Interviewer: How does a binder grip a helical surface where a small greasy patch sits among many acidic side chains? That is the problem at this site on a DUF2383 domain-containing protein from Mycoplasmatota.

The target sequence is: MAENKNALDELNKGCTIGIEAINSLMNKVNNHELKNTLEKLLKIYDKIEDKIHVQYNKYSGEEPHEIGSFEKVMTNYMSNMKTMMDHTDSKIVEVILQGINMGIIEGRKIINNKKIDKAVEKLLKEFIDDQEKIIEDLKKYL

The starting minibinder, 66 residues long, is: ERLTKAEALGKLRETLARLEAKEEKSLIDKILIKRLKRKIKEVEKNDDPDIIDDVAAYLKRMAENL

Folding the sequences together gives this model.
């Protein structure tokens, strides 16, 4: 079913948001421990994307039924980031948390509403769990 | 802006070559290289206009951040 491939595509978009946000903001971060936490988050996205790729090969013959409006979401998020006047570590974390929450929300919507294989659902739950743990690590920099 | 498949692949490969030529690669550089390689393979196997349009949007964002 194309829903598995669509779910994996949406998860990859969530990882993309996180990676591109960190790529834009990492050199503005002052606190070294925050840099380490953001590198931990990059490693999570890298791990999840490796697992996405493995699962994706199982569904190569599927045609997507739903392609999310990712470009609109990305455009709005990146525009807010570019117009940001405050580059404090606190503001950077605020912006990163916004991206994390977008990924969690989309992942939960897929689990709740799509017919997906258990392996794909498990990967979505792993992503959500990893993201929730990172939120806890990031809160102290607000 | 609509790209042909050939244009999309050319731009992806050029971006990959730039990143691979860096003598010191950050964690982000390594992740982007891996992502570009995967995108190139996906585009090579697919003529779907939606996939080609996604590449154009991706490249625009990359250019704005590089």

Designer: Every structure and outcome here is computed, and none is an experimental measurement. On the binder's second helix, L27, I28 and I31 cover the region around target I19 and L42, while K34, R35 and R38 pair with target D46, E49 and D50. On its third helix, R61 pairs with target E20 and E71, and E64 with target K82. Each mutant is built from and compared with the incumbent, the best design so far.

Interviewer: What does E42H do, on the second helix?

Designer: Predicted binding is stronger. The glutamate has no lasting contact with the target, whereas the histidine rests against target E63 and H65. It plausibly helps by adding a ring to pack with and removing a negative charge near an acidic loop. This mutant becomes the incumbent.

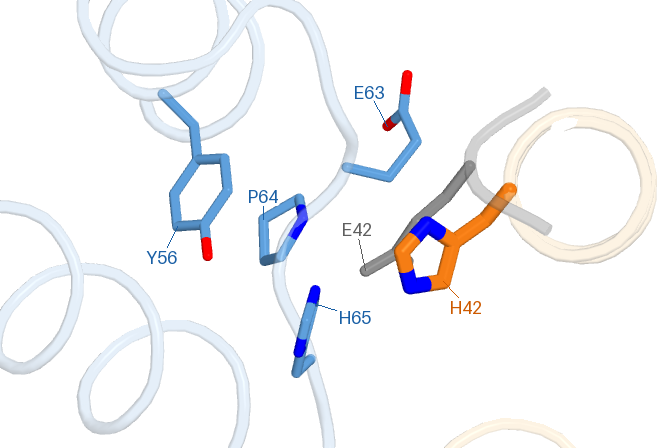
E42H is shown with target Y56, E63, P64 and H65, with the old side chain gray, the new one orange and target residues blue. Only one of the repeated predictions is pictured each time, with dashes for its possible hydrogen bonds; a bond that most other predictions lack is treated as absent in the text.

Interviewer: And I28K, near the other end of that helix?

Designer: Computed binding goes down. Isoleucine touches target N23 and L42, but lysine keeps only N23, suggesting that a charged, flexible chain is a poor partner for the leucine. Farther off, binder R61 loses its packing against target E20, and binder N65 its hydrogen bond to target S24.

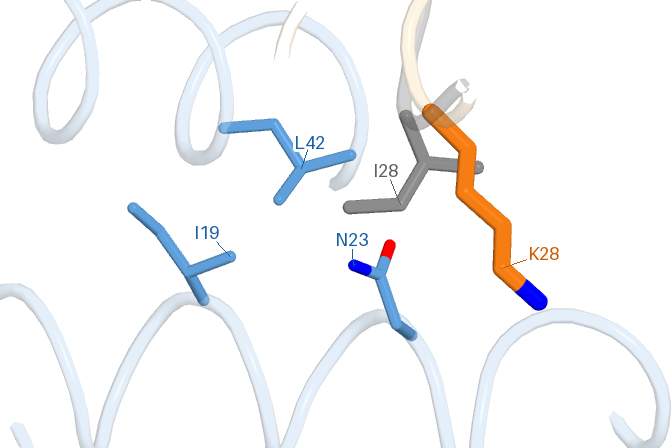
I28K appears beside target I19, N23 and L42.

Interviewer: How about I31V?

Designer: It is predicted to be neutral. Valine is one carbon smaller yet still reaches target I19, L42 and D46. Elsewhere, binder R61 loses its salt bridge to target E71, while binder D54 is no longer close to that like charge, so those effects may offset each other. The incumbent keeps I31.

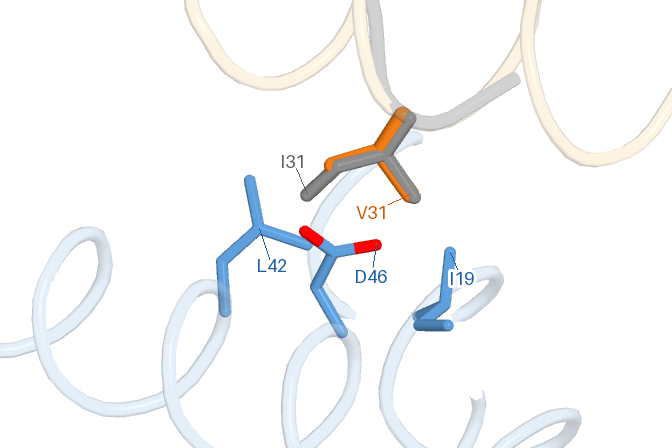
I31V is drawn with target I19, L42 and D46.

Interviewer: What happens with I31Y and H42Y together?

Designer: That mutant comes out far behind in the prediction. Binder Y31 keeps target I19 and D46 and gains a hydrogen bond to E49, but gives up L42. Binder Y42 holds target H65 and loses E63. The ring at position 31 may be too bulky for the hydrophobic patch, though the two mutations cannot be judged separately.

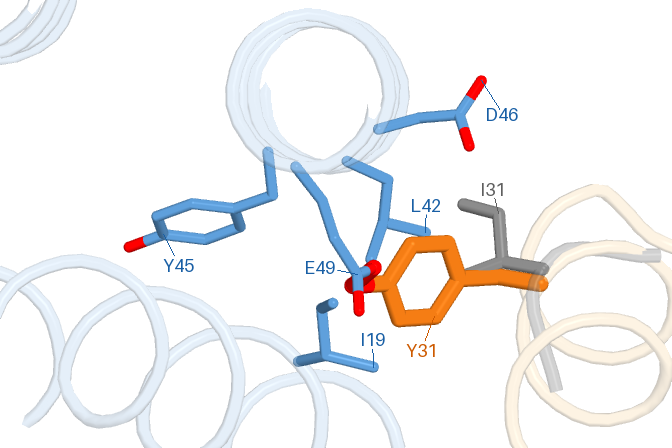
I31Y is shown among target I19, L42, Y45, D46 and E49.

Interviewer: And I31F with R61V?

Designer: Predicted binding is much weaker. The mutant has no reliable placement on the target, so there are no new contacts to interpret. Enlarging position 31 could disturb its fit against target I19 and L42, and valine cannot replace the arginine's salt bridges to target E20 and E71. Either or both may be responsible.

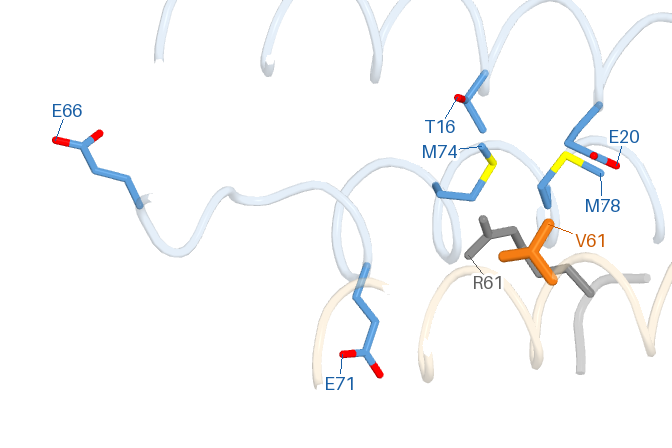
R61V appears with nearby target residues, including E20, E71 and M74.

Interviewer: What about R38V by itself?

Designer: It is inferior by the score. Arginine forms a salt bridge with target D50 and both hydrogen bonds to and lies against target H53, while valine keeps only the H53 packing. Binder R35 and R61 also lose salt bridges to target E66 and E71, respectively. A short, branched hydrophobe seems ill suited to this polar spot.

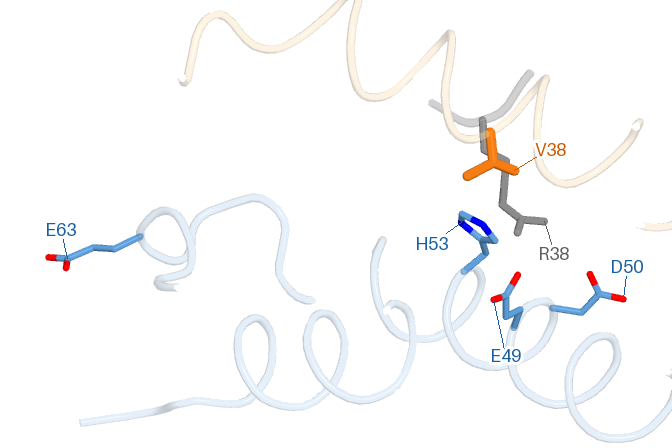
R38V is drawn beside target E49, D50, H53 and E63.

Interviewer: How do R35Y and H42N fare as a pair?

Designer: They are predicted to be deleterious. In the incumbent, R35 hydrogen bonds to target T16 and pairs with E20, E49 and E66. Tyrosine touches target I19 and hydrogen bonds to E49, but offers those acids no charge. Binder N42 keeps target E63 and loses H65, so both mutations may contribute.

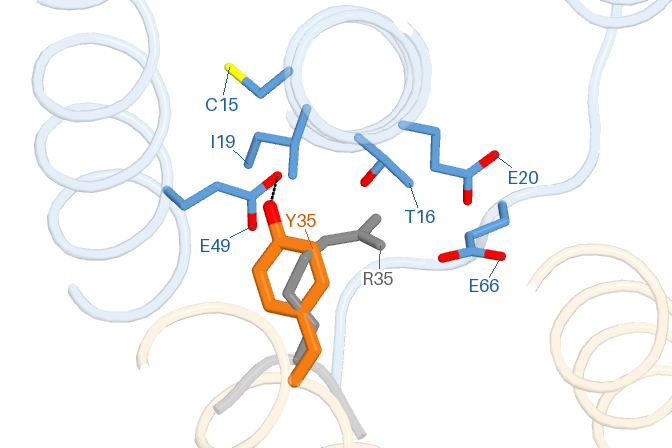
R35Y is shown with target residues including T16, I19, E20, E49 and E66.

Interviewer: What does L32N do?

Designer: It lowers computed binding. Leucine only grazes target N23, and asparagine only grazes I19 and N23, so the direct contacts explain little. The effect may be indirect, since binder R35 loses its links to target T16 and E66, and binder R61 its bridge to target E71.

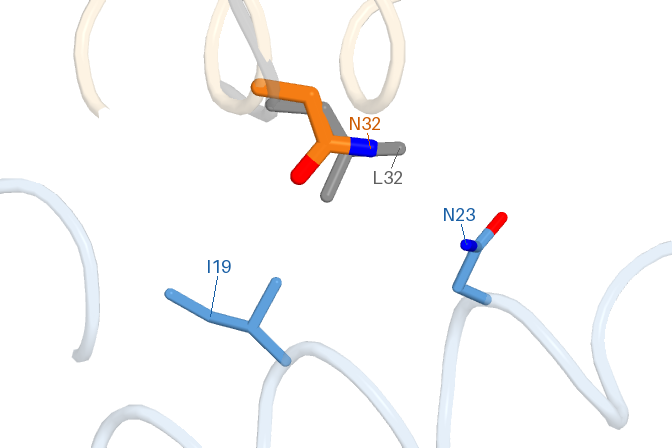
L32N appears next to target I19 and N23.

Interviewer: And I31W alone?

Designer: Computed binding drops sharply. Tryptophan retains target D46 but loses both I19 and L42, the hydrophobic partners of isoleucine. Here position 31 is isolated, and the likely lesson is that a large ring does not fit. That agrees with the tolerated valine and with both paired mutants carrying an aromatic residue there.

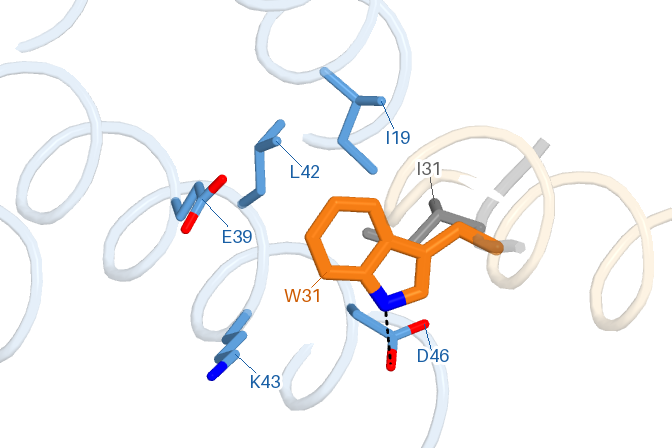
I31W is drawn among target I19, E39, L42, K43 and D46.

Interviewer: What about I28G?

Designer: It comes out behind in the prediction. With no side chain, glycine hardly reaches target N23 and L42, and it may also loosen the helix. As with lysine here, binder R61 and N65 lose contacts with target E20 and S24. Both mutants suggest that packing at position 28 helps seat the whole binder.

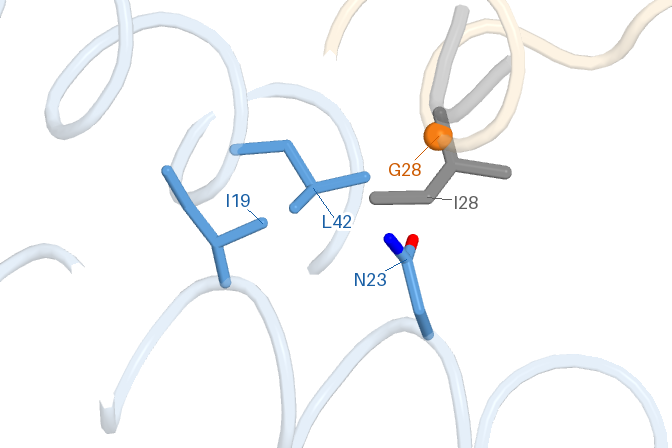
I28G is shown beside target I19, N23 and L42.

Interviewer: How does R38N compare?

Designer: Predicted binding is about the same. Asparagine loses the bridge to target D50 and only brushes H53, while binder R35 gains packing against target E49. So losing that bridge cannot alone explain the valine result, and the contacts leave the difference unresolved. A polar residue may simply suit these surroundings better. The incumbent retains R38.

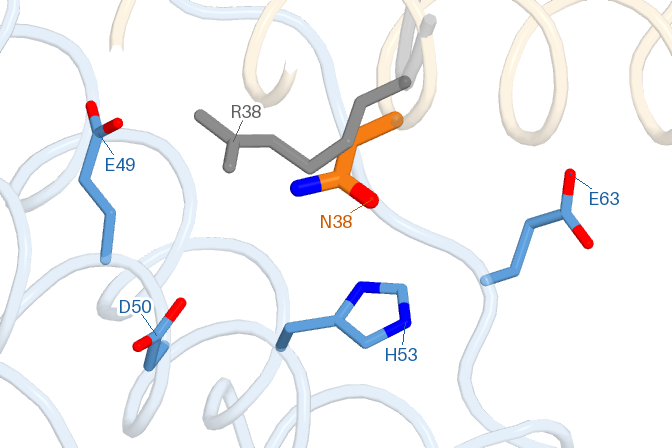
R38N appears with target E49, D50, H53 and E63.

Interviewer: What comes of L27A with L32Y?

Designer: The pair is far inferior by the score. Binder L27 lies across target E39, L42 and K43, whereas alanine scarcely reaches L42. Binder Y32 gains a hydrogen bond to target N23, but salt bridges to target E66 and E71 disappear elsewhere. Lost leucine packing is a plausible cause, although the tyrosine may share the blame.

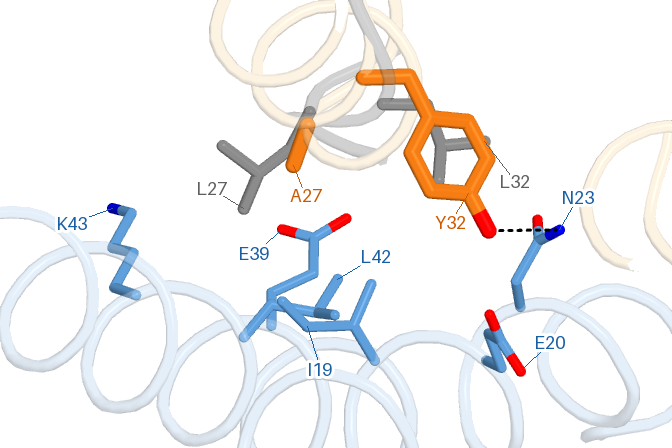
L27A and L32Y are drawn with target residues including N23, E39, L42 and K43.

Interviewer: And L27H with R61F?

Designer: Predicted binding weakens. Histidine keeps the leucine's partners and adds a hydrogen bond to target E39. Phenylalanine sits against target E20, I67 and M78, without the arginine's salt bridges. The cost could come from that missing charge, from a more polar residue beside target L42, or from both.

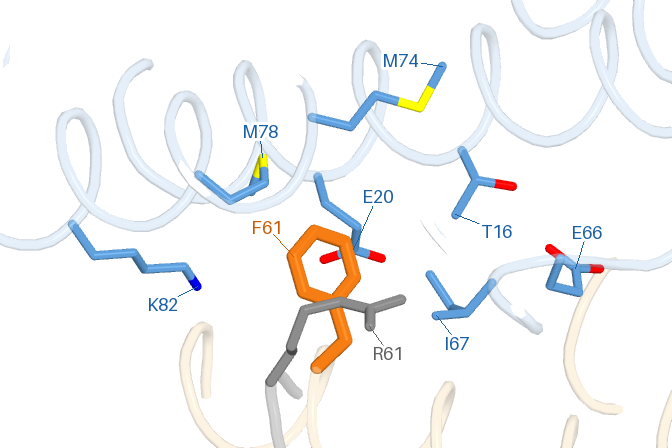
R61F is shown with target residues including E20, I67, M74 and M78.

Interviewer: What about two leucines, R35L and R38L?

Designer: Together they send computed binding down. The leucines touch target E49 and H53, respectively, but the arginines' salt bridges and hydrogen bonds are gone. Binder R61 also loses target E71 and M74. Removing two positive charges probably leaves this helix less well matched to the acidic surface.

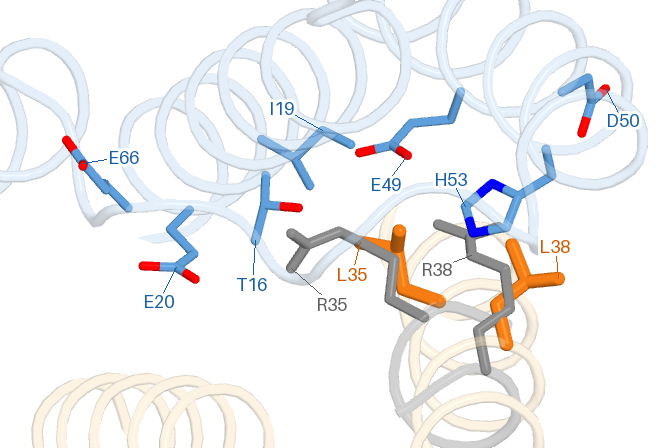
R35L and R38L appear with target residues including T16, E49, D50 and H53.

Interviewer: How does I31V do alongside Y58A, on the third helix?

Designer: This mutant comes out ahead in the prediction. Valine again keeps target I19, L42 and D46. Position 58 only skims the target before and after, while binder N65 gains packing against target S24. Since I31V alone is neutral, the gain points to Y58A or the combination. Perhaps removing the ring lets the third helix settle, but the contacts do not establish that. Both mutations join the incumbent.

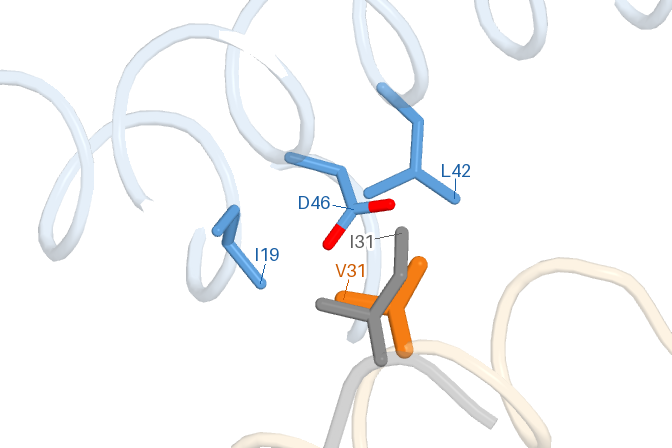
I31V is shown against target I19, L42 and D46.

Interviewer: What happens with R38H and E64F?

Designer: They are predicted to be strongly deleterious. In this incumbent, R38 pairs with target E49 and D50, and histidine keeps only the packing against target H53. Binder F64 touches target K82 but cannot form the glutamate's salt bridge. Losing charge pairs on both helices may explain the drop, though neither mutation is isolated.

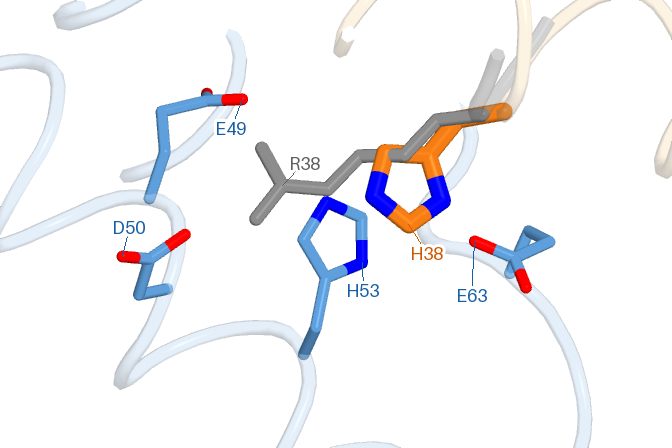
R38H is drawn near target E49, D50, H53 and E63.

Interviewer: And K60A?

Designer: Computed binding goes up. Neither lysine nor alanine holds a stable contact with the target, so the effect appears indirect. Binder A57 now meets target G68, and binder R61 hydrogen bonds to that glycine's backbone, although binder R35 loses packing against target T16. Alanine may steady the helix beside this target loop. The mutation is carried forward.

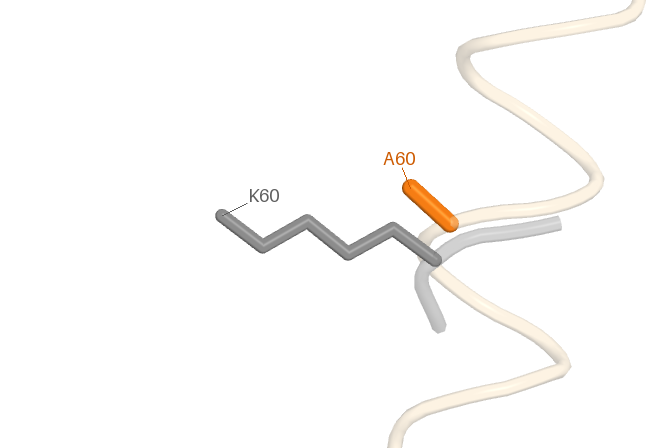
K60A is shown with no target residue close enough to be drawn.

Interviewer: What about R35S with R61Y?

Designer: Predicted binding is far weaker, and the binder shifts on the target. Serine trades the salt bridge with target E49 for a hydrogen bond and loses I19. Tyrosine lies against target E20, M78 and K82, giving up the E20 salt bridge and the backbone bonds to I67 and G68. Binder R38 gains a bridge to target D46, but binder K34 and K39 lose theirs to target D50 and E66. The two replaced arginines may jointly help fix the orientation.

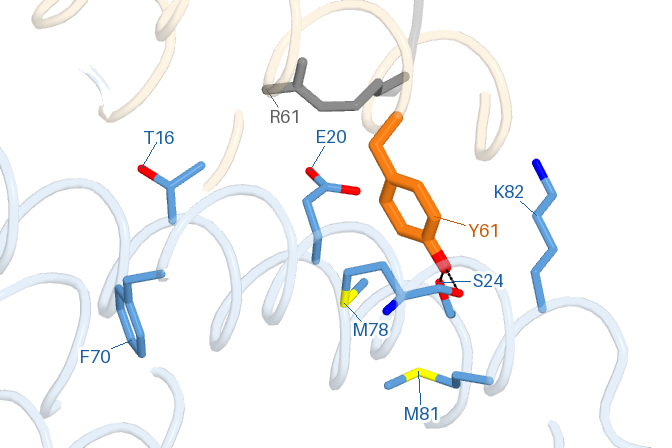
R61Y appears with target residues including E20, F70, M78 and K82.

Interviewer: Which design is best overall?

Designer: The incumbent carrying I31V, E42H, Y58A and K60A. It comes out far ahead of the start in the prediction, with a confidently modelled interface.

Its sequence is: ERLTKAEALGKLRETLARLEAKEEKSLIDKVLIKRLKRKIKHVEKNDDPDIIDDVAAALARMAENL

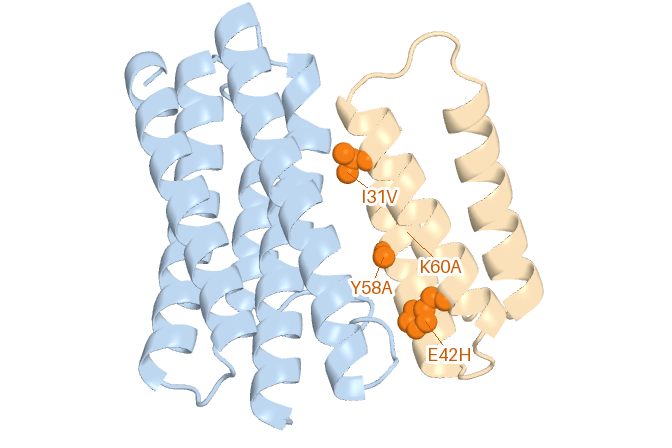
The whole final complex shows the target in pale blue and the binder in pale orange, with side chains that differ from the start as orange spheres.

Interviewer: So what does this target want from a binder?

Designer: The predictions favor aliphatic side chains at binder positions 27, 28 and 31, gathered around target L42 and I19, with valine or isoleucine at 31. Beside them, they favor positive K34, R35 and R38 facing target D46, E49 and D50, although position 38 tolerates asparagine. Histidine is preferred to glutamate at binder position 42, near target E63.

On the third helix, the favored design uses R61 to reach target E20 and the loop backbone, E64 to pair with target K82, and N65 to hydrogen bond with target S24, with small alanines at 58 and 60. The predictions argue against large rings at 31, lysine or glycine at 28, asparagine at 32 and valine at 38. They also discourage shortening L27 or removing the charges at 35, 61 and 64, though that evidence comes only from paired mutations.